# A nanobody against a mycobacterial ATP-binding protein, mutation by mutation

The surface this nanobody covers is made of a β-strand, the helix beside it and a neighbouring loop. It offers exposed backbone, hydrophobic side chains and several acidic groups. The target is an ATP-binding protein from Mycobacteriales, and the sequence may represent just one domain.

Target sequence: MMTHRGGRHMAVEVKIGITDSPRELTIASTLTSDKAFAEVEAALGGKQQLLSLVDDKGARYLIPVTKIAYVEVGASENRRVGFGS

Starting nanobody: QVQLQESGGGLVQPGGSLRLSCAASGSRILFPLTGWYRQTPGNQRELVATITIDGSANYADSLKGRFTISRENAENTVYLQMNSLKPEDTAIYYCKYDRGGYSSGGGAYWGQGTQVTVSS

Here is the predicted structure of the unmutated complex.
């Protein structure tokens, strides 16, 4: 059985550039764009050693702040992500 | 792709003030450190000021408290307020966002520069 609810924001992409590497991590966060931005700002600007984010599948990412070259936080998206059980 | 746009330069008399702006276009991108540099012909770019995300600022000693750097993270913009301008402040002013990593160009984004001219 499937129900649809319009107007929900699903996932926000958080892209993380890694110092001294061509790698870029992409994390599909369930936070709103503003909340994701605030968490990244707190980690990069505070005394935290790690940025911790959880993706839309519950996986946890721990990225040392000293290895972060930049973070890009996507805008709020109205696009639905696939259905889960 | 980040693109940086400086504005606010121009011609000003000694003792005057200017406010430079540097806006980064595109999605919201946060760098731990951003700053302003300046360059005169035949010389290396010299540091003017840097600022962290939490607003902690550092200045080149030679500026003697005449310049103030600030940032608006929500607007992806960094500012340089320049007061009590002197002819020796004449230079091209560049903003810099340091990316790091293996990208060509040394891992930094630089603006195109804005000319500041202090002349009577």
């Amino acid at each position: 059985m499937m129900t649809h609810r319009g107007g929900r924001h699903m996932a926000v992409e958080v892209k993380i550039g890694i110092t001294d590497s061509p790698r870029e991590l992409t994390i599909a966060s369930t936070l709103t764009s503003d909340k994701a931005f605030a968490e990244v700002e707190a980690a990069l600007g505070g005394k935290q050693q790690l940025l911790s984010l959880v993706d839309d599948k519950g996986a946890r990412y721990l990225i040392p702040v000293t290895k972060i070259a930049y973070v890009e936080v996507g805008a709020s998206e109205n696009r639905r992500v696939g259905f889960g059980s | 792709q980040v693109q940086l746009q400086e504005s606010g330069g121009g011609l000003v008399q000694p003792g005057g003030s200017l406010r430079l702006s540097c806006a980064a276009s595109g999605s919201r991108i946060l760098f731990p450190l951003t700053g302003w540099y300046r360059q005169t012909p035949g010389n290396q770019r010299e540091l003017v000021a840097t600022i962290t995300i939490d607003g902690s600022a550092n200045y080149a000693d030679s500026l003697k408290g005449r310049f103030t750097i600030s940032r608006e993270n929500a607007e992806n913009t960094v500012y340089l307020q320049m007061n009590s301008l002197k002819p020796e402040d004449t230079a091209i002013y560049y903003c810099k966002y340091d990316r790091g990593g293996y990208s060509s160009g040394g891992g930094a984004y630089w603006g195109q520069g804005t000319q500041v001219t202090v002349s009577s």

All structures and changes in binding here come from computation, not experiment. Residues are numbered sequentially along each chain, without an antibody numbering scheme.

At the outset, the binder's CDR1 runs along the target strand, with R28 and L30 making backbone hydrogen bonds to target V73 and V71. Binder I29 and F31 lie against target Y70. CDR2 meets the end of the helix at target L44 and G45, while Y102 of CDR3 rests on the target's D20–P22 loop. Each mutant is built on and compared with the parent, meaning the best design so far.

## R28Q

The short version for R28Q: likely worse binding. Besides pairing with the strand, the parent's arginine hydrogen-bonds to target S33, forms a salt bridge with D34 and leans on F37. Glutamine is shorter and neutral, so it presumably cannot do all of this. The mutant has no reliable docking geometry, and the parent stays.

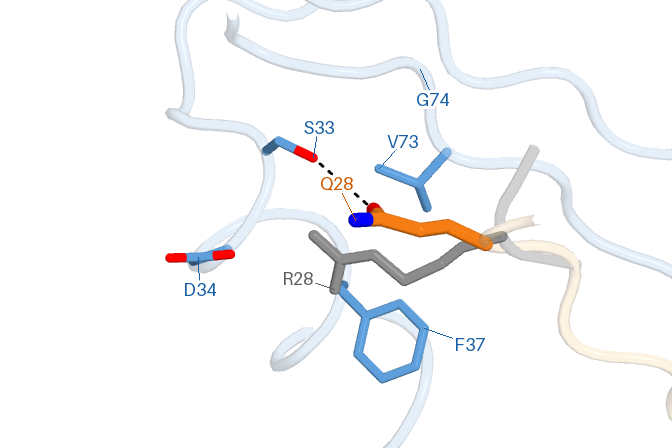
R28Q near target S33, D34, F37 and V73, with the old side chain in gray, the new one in orange and target residues in blue. The close-ups each come from a single predicted structure, whose polar contacts are dashed; the discussion ignores those that don't recur across predictions.

## L30R, D54H and G101I

Honestly, this triple mutant looks like a large step backward in the prediction. In the parent, L30 sits against target F37, V40 and E41, D54 touches G45, and G101 grazes D20. The mutant cannot be placed with confidence and is dropped. Putting a charge on a largely hydrophobic patch is a plausible cause, but the three mutations cannot be separated.

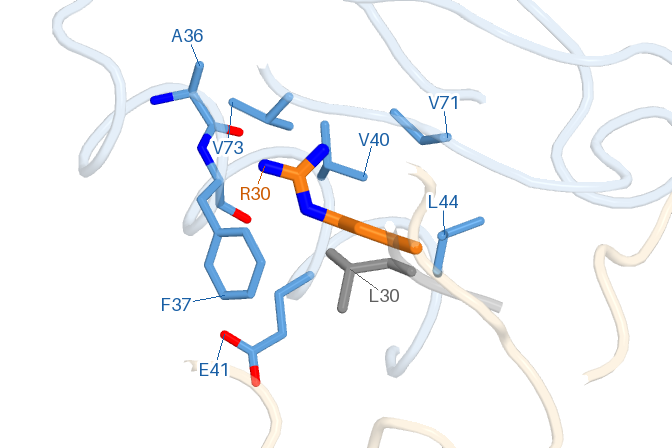
L30R, overlaid on the parent's pose, near target F37, V40, E41 and L44.

## L30N

With L30N, the binder is predicted to hold the target far less tightly. Asparagine is close to leucine in size, but brings a polar amide to target F37 and V40. No dependable complex emerges, which suggests that the hydrophobic character of this side chain matters. Leucine stays.

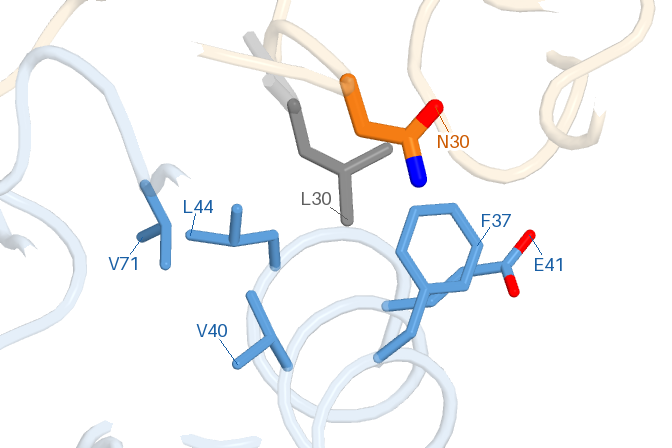
L30N, overlaid on the parent's pose, near target F37, V40, E41 and V71.

## L30E

The model says L30E greatly weakens the interface, leaving no convincing pose. Glutamate would bury a charge where leucine sits, right beside the target's own E41. Repulsion may contribute, but the neutral amide fares badly too, so lost hydrophobic contact is the simpler reading. The parent is unchanged.

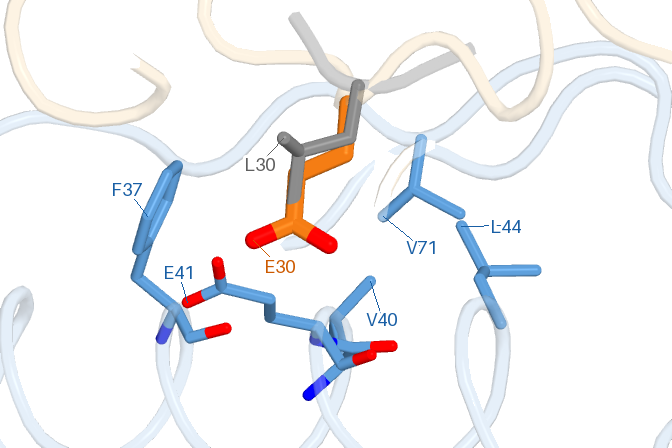
L30E, overlaid on the parent's pose, near target F37, V40, E41 and L44.

## P32V, I53K and G100V

In short, P32V, I53K and G100V together likely make binding much worse. The parent's I53 lies against target L44 and G45, while P32 brushes I68 and A69, and G100 brushes A69. Lysine might suit the helix poorly, or either valine might disturb its loop. With the placement uncertain and the mutations combined, none can be singled out, and all are discarded.

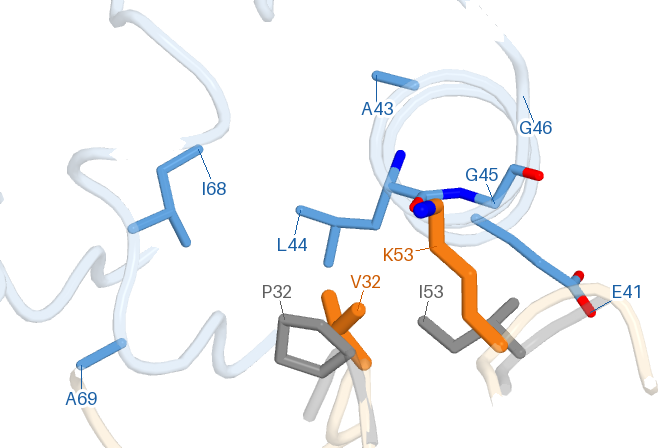
I53K and P32V, overlaid on the parent's pose, near target L44, G45, I68 and A69.

## R28L

Frankly, the modelled R28L mutant looks like a big setback. Leucine could in principle cover target F37, but it has no polar group for S33 or D34, and the binder finds no settled position. Hydrophobic contact alone seems insufficient here, so arginine stays.

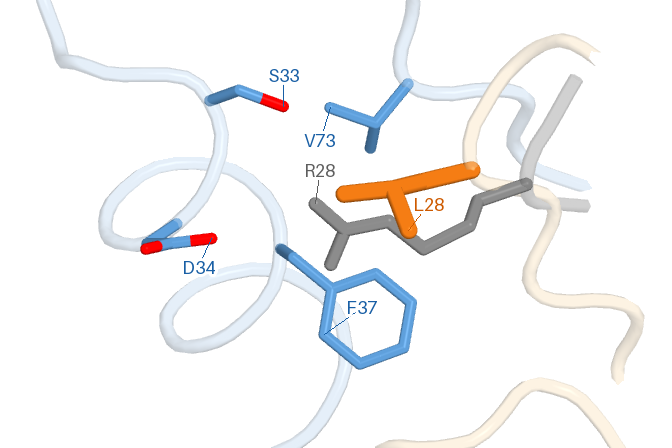
R28L near target S33, D34, F37 and V73.

## I53Y

With I53Y, the binder is expected to bind more tightly. Isoleucine touches target L44 and G45; tyrosine keeps L44 and reaches E41, both resting against it and hydrogen-bonding to it. Elsewhere, binder L30 and P32 gain contact with L44, and P32 sits more firmly against I68, while framework N73 loses its packing against E41. A ring with a polar tip plausibly suits a helix face that has leucine and glutamate side by side. This mutant becomes the parent.

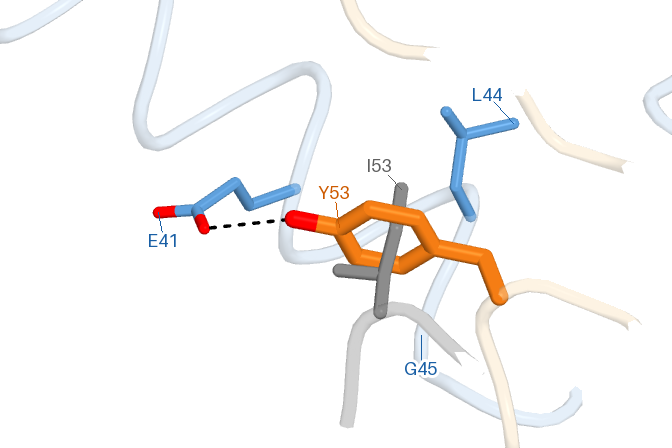
I53Y near target E41, L44 and G45.

## Y53A

The model has Y53A weakening the interface. Alanine still touches target L44 but loses both the packing and the hydrogen bond with E41. A methyl group apparently covers too little of the helix, and tyrosine is retained.

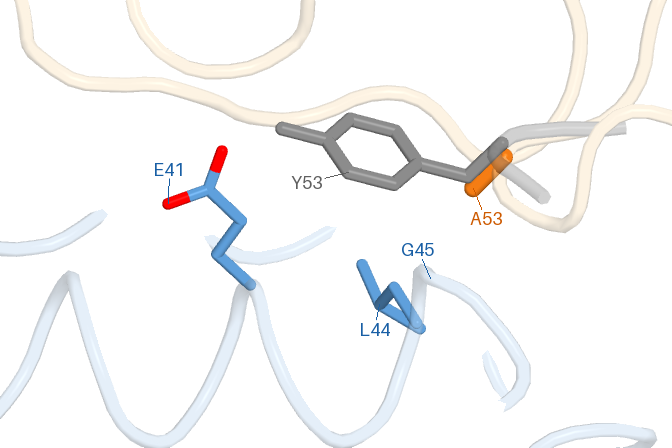
Y53A near target E41, L44 and G45.

## P32I

The short version for P32I: likely better binding. Isoleucine keeps proline's contacts with target L44, I68 and A69, and adds a backbone hydrogen bond to A69. Proline has no amide hydrogen to donate, so replacing it probably lets CDR1 pair further along the strand. The gain comes even though binder Y53 loses its hold on E41 and D54 leaves G45. P32I is carried forward.

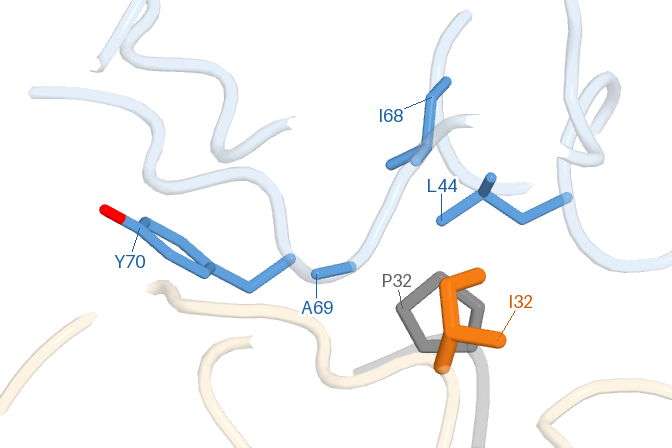
P32I near target L44, I68, A69 and Y70.

## G26K, I32S and T34M

Taken together, G26K, I32S and T34M look like an improvement in the prediction. Binder G26 has no lasting contact, whereas lysine lies against target E72 and forms a salt bridge. S32 gives up the hydrophobic contacts with L44 and I68, but keeps the backbone bond to A69 and adds a hydrogen bond to the I68 backbone. Neither threonine nor methionine at binder position 34 engages the target consistently.

The other loops adjust as well. Binder G101 gains backbone bonding to target S21, D98 meets A69 and D54 returns to G45, while R99 loses its grip on Y70. The new polar contacts are a reasonable explanation, though no single mutation can take the credit. All three enter the parent, in which Y53 again hydrogen-bonds to target E41.

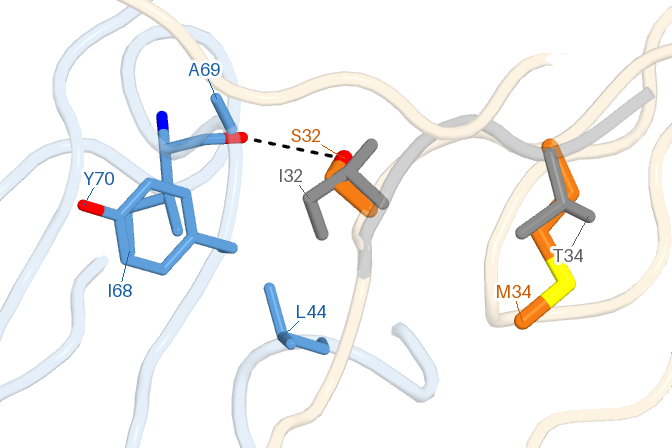
I32S and T34M, shown with target L44, I68, A69 and Y70.

## F31R, Y53R and Y102N

With F31R, Y53R and Y102N, the binder is predicted to bind far less tightly, and it docks differently. Position 31 leaves target Y70 for L44, where arginine hydrogen-bonds to the backbone. R53 keeps none of tyrosine's contacts with the helix, and N102 no longer rests on the target's D20–P22 loop. Losing three aromatic rings at once probably removes too much support, though their individual shares are unknown. The parent stands.

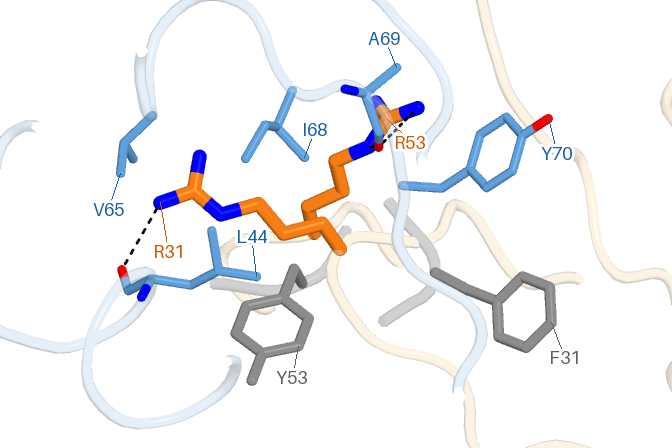
Y53R and F31R, with the parent overlaid on the new pose, near target L44, I68, A69 and Y70.

## G100P

According to the model, G100P weakens the interface severely. Glycine only skims target I18, T19, S21 and A69. Proline instead contacts Y70, as does binder R99, but I29 loses Y70, D98 loses A69, and G101 loses its backbone bond to S21. The rigid ring probably reshapes CDR3 at a cost the new contacts cannot repay. Glycine stays.

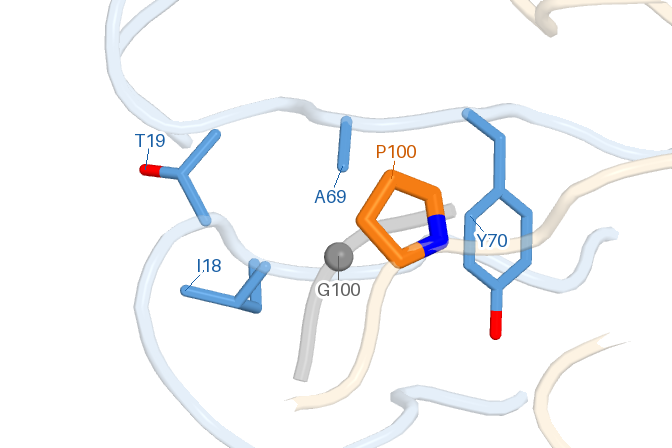
G100P near target I18, T19, A69 and Y70.

## R28K

The verdict on R28K: likely much worse binding. Lysine preserves the salt bridge to target D34, the contact with F37 and the backbone bond to V73. What disappears is the hydrogen bonding to S33, including to its backbone. Charge alone is apparently not enough; arginine's broad guanidinium group can serve S33 and D34 together. The mutation is rejected.

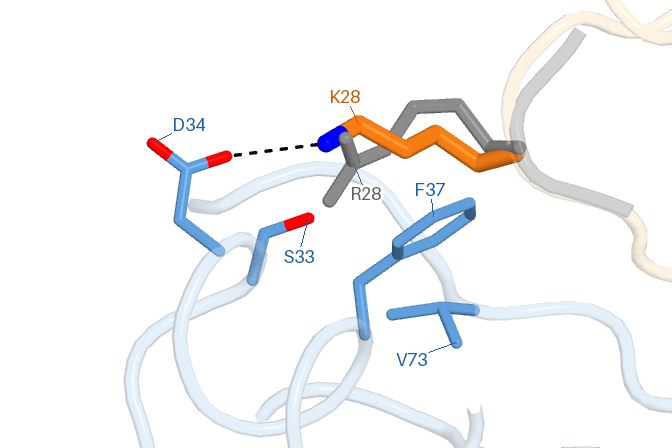
R28K near target S33, D34, F37 and V73.

## R28P

The computed R28P mutant looks like a major step backward, with no trustworthy pose. Proline removes the guanidinium group that meets target S33 and D34, and its constrained backbone may also upset the pairing with V73. The parent keeps arginine.

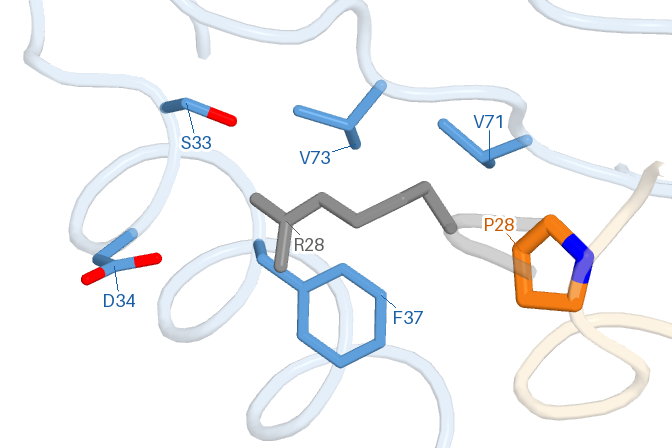
R28P, overlaid on the parent's pose, near target S33, D34, F37 and V73.

## Y53M

With Y53M, the modelled binder holds the target far less tightly and has no well-defined position. Methionine might cover target L44 and G45, but it lacks tyrosine's rigid ring and its hydroxyl for E41. That only partly explains the size of the drop, since isoleucine and alanine both dock without those features in earlier backgrounds. Tyrosine stays.

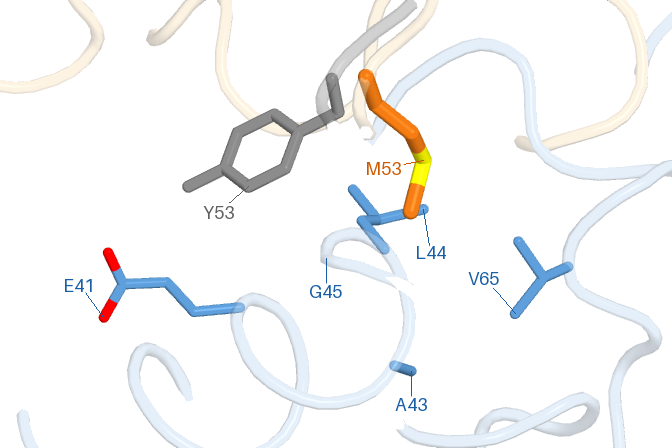
Y53M, overlaid on the parent's pose, near target E41, L44 and G45.

## L33D

The model says L33D badly weakens the interface, leaving the docking uncertain. Binder L33 makes only glancing contact with target A69, so direct contacts do not explain this. The leucine may instead support the shape of CDR1 from within the nanobody. It is kept.

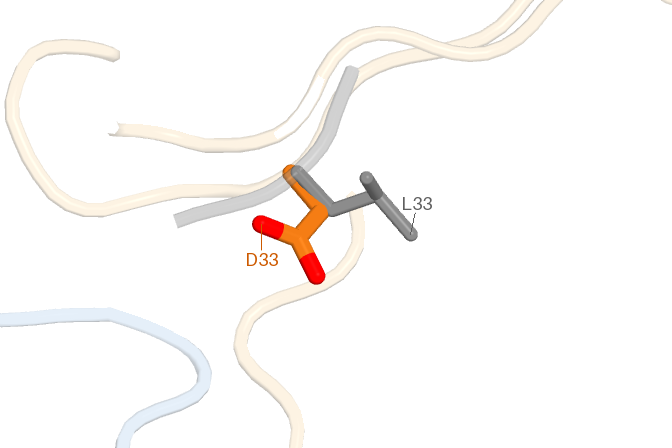
L33D, overlaid on the parent's pose, with no target residue close enough to draw.

## R99V, G100H and G101L

Briefly, R99V, G100H and G101L together likely worsen binding. V99 rests on target Y70, which arginine only grazes. H100 goes beyond glycine's light touch, contacting G17 and Y70 and hydrogen-bonding to Y70 and the S21 backbone. However, L101 trades glycine's backbone bonds to I18 and S21 for contact with D20, and binder D98 loses A69. The added side chains seem not to compensate for the lost backbone pairing, though no one mutation is isolated. None is kept.

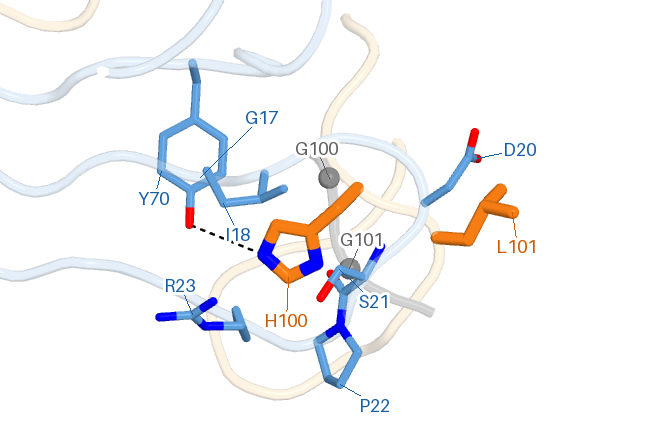
G100H and G101L near target G17, I18, D20, S21 and Y70.

## L33N

Honestly, L33N looks like a large loss in the prediction. Again the leucine's slight contact with target A69 explains little, and the mutant cannot be docked reliably. Because neutral asparagine fares badly like aspartate, the likelier problem is losing a hydrophobic side chain that supports the loop. The parent remains.

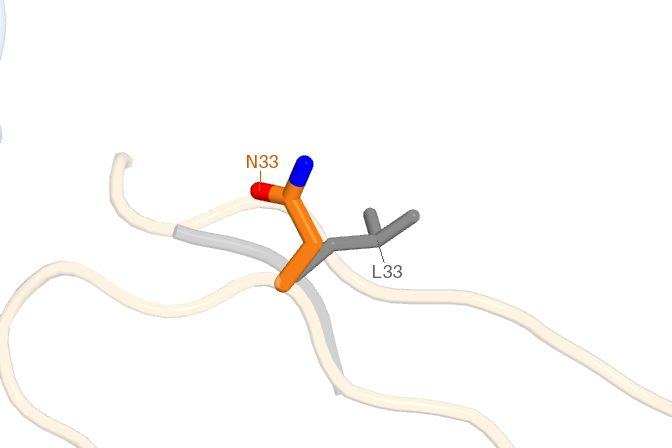
L33N, overlaid on the parent's pose, with no target residue near enough to show.

## The final design and what the target wants

The best design carries G26K, P32S (by way of isoleucine), T34M and I53Y. It is predicted to bind far better than the starting nanobody, with a confidently modelled interface.

Final nanobody: QVQLQESGGGLVQPGGSLRLSCAASKSRILFSLMGWYRQTPGNQRELVATITYDGSANYADSLKGRFTISRENAENTVYLQMNSLKPEDTAIYYCKYDRGGYSSGGGAYWGQGTQVTVSS

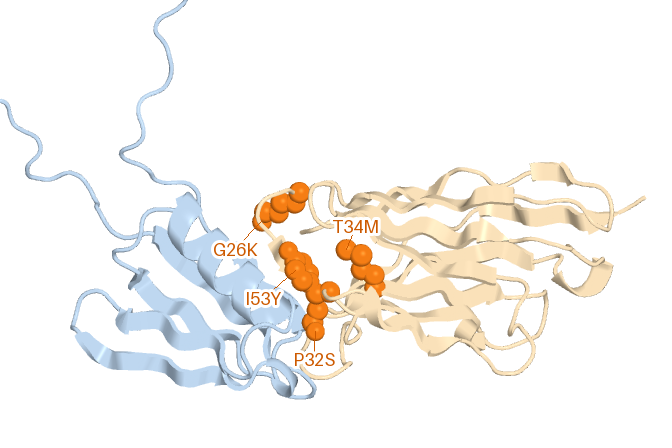
The final complex, with the target in pale blue, the binder in pale orange and the side chains that differ from the start as orange spheres.

The predictions favor a CDR1 that pairs its backbone with target V73, V71 and A69 while its side chains grip the helix. Binder position 28 wants arginine for target S33, D34 and F37, and even lysine is a poor substitute. Position 30 wants a hydrophobic side chain, here leucine, against F37, V40 and L44. Position 32 appears to benefit from a free backbone amide, and position 53 does best with tyrosine across target E41, L44 and G45.

Around this core, binder I29 and F31 cover target Y70, K26 pairs with E72, and Y102 covers the D20–P22 loop, although none of these is tested alone. Glycines at binder positions 100 and 101 seem to let CDR3 approach closely enough for backbone bonds to target I18 and S21.

The predictions argue against polar replacements for binder L30 or L33, stripping away the aromatic side chains together, and stiffening or crowding the CDR3 glycines. Here, extra side-chain contact does not appear to be worth the loss of backbone pairing.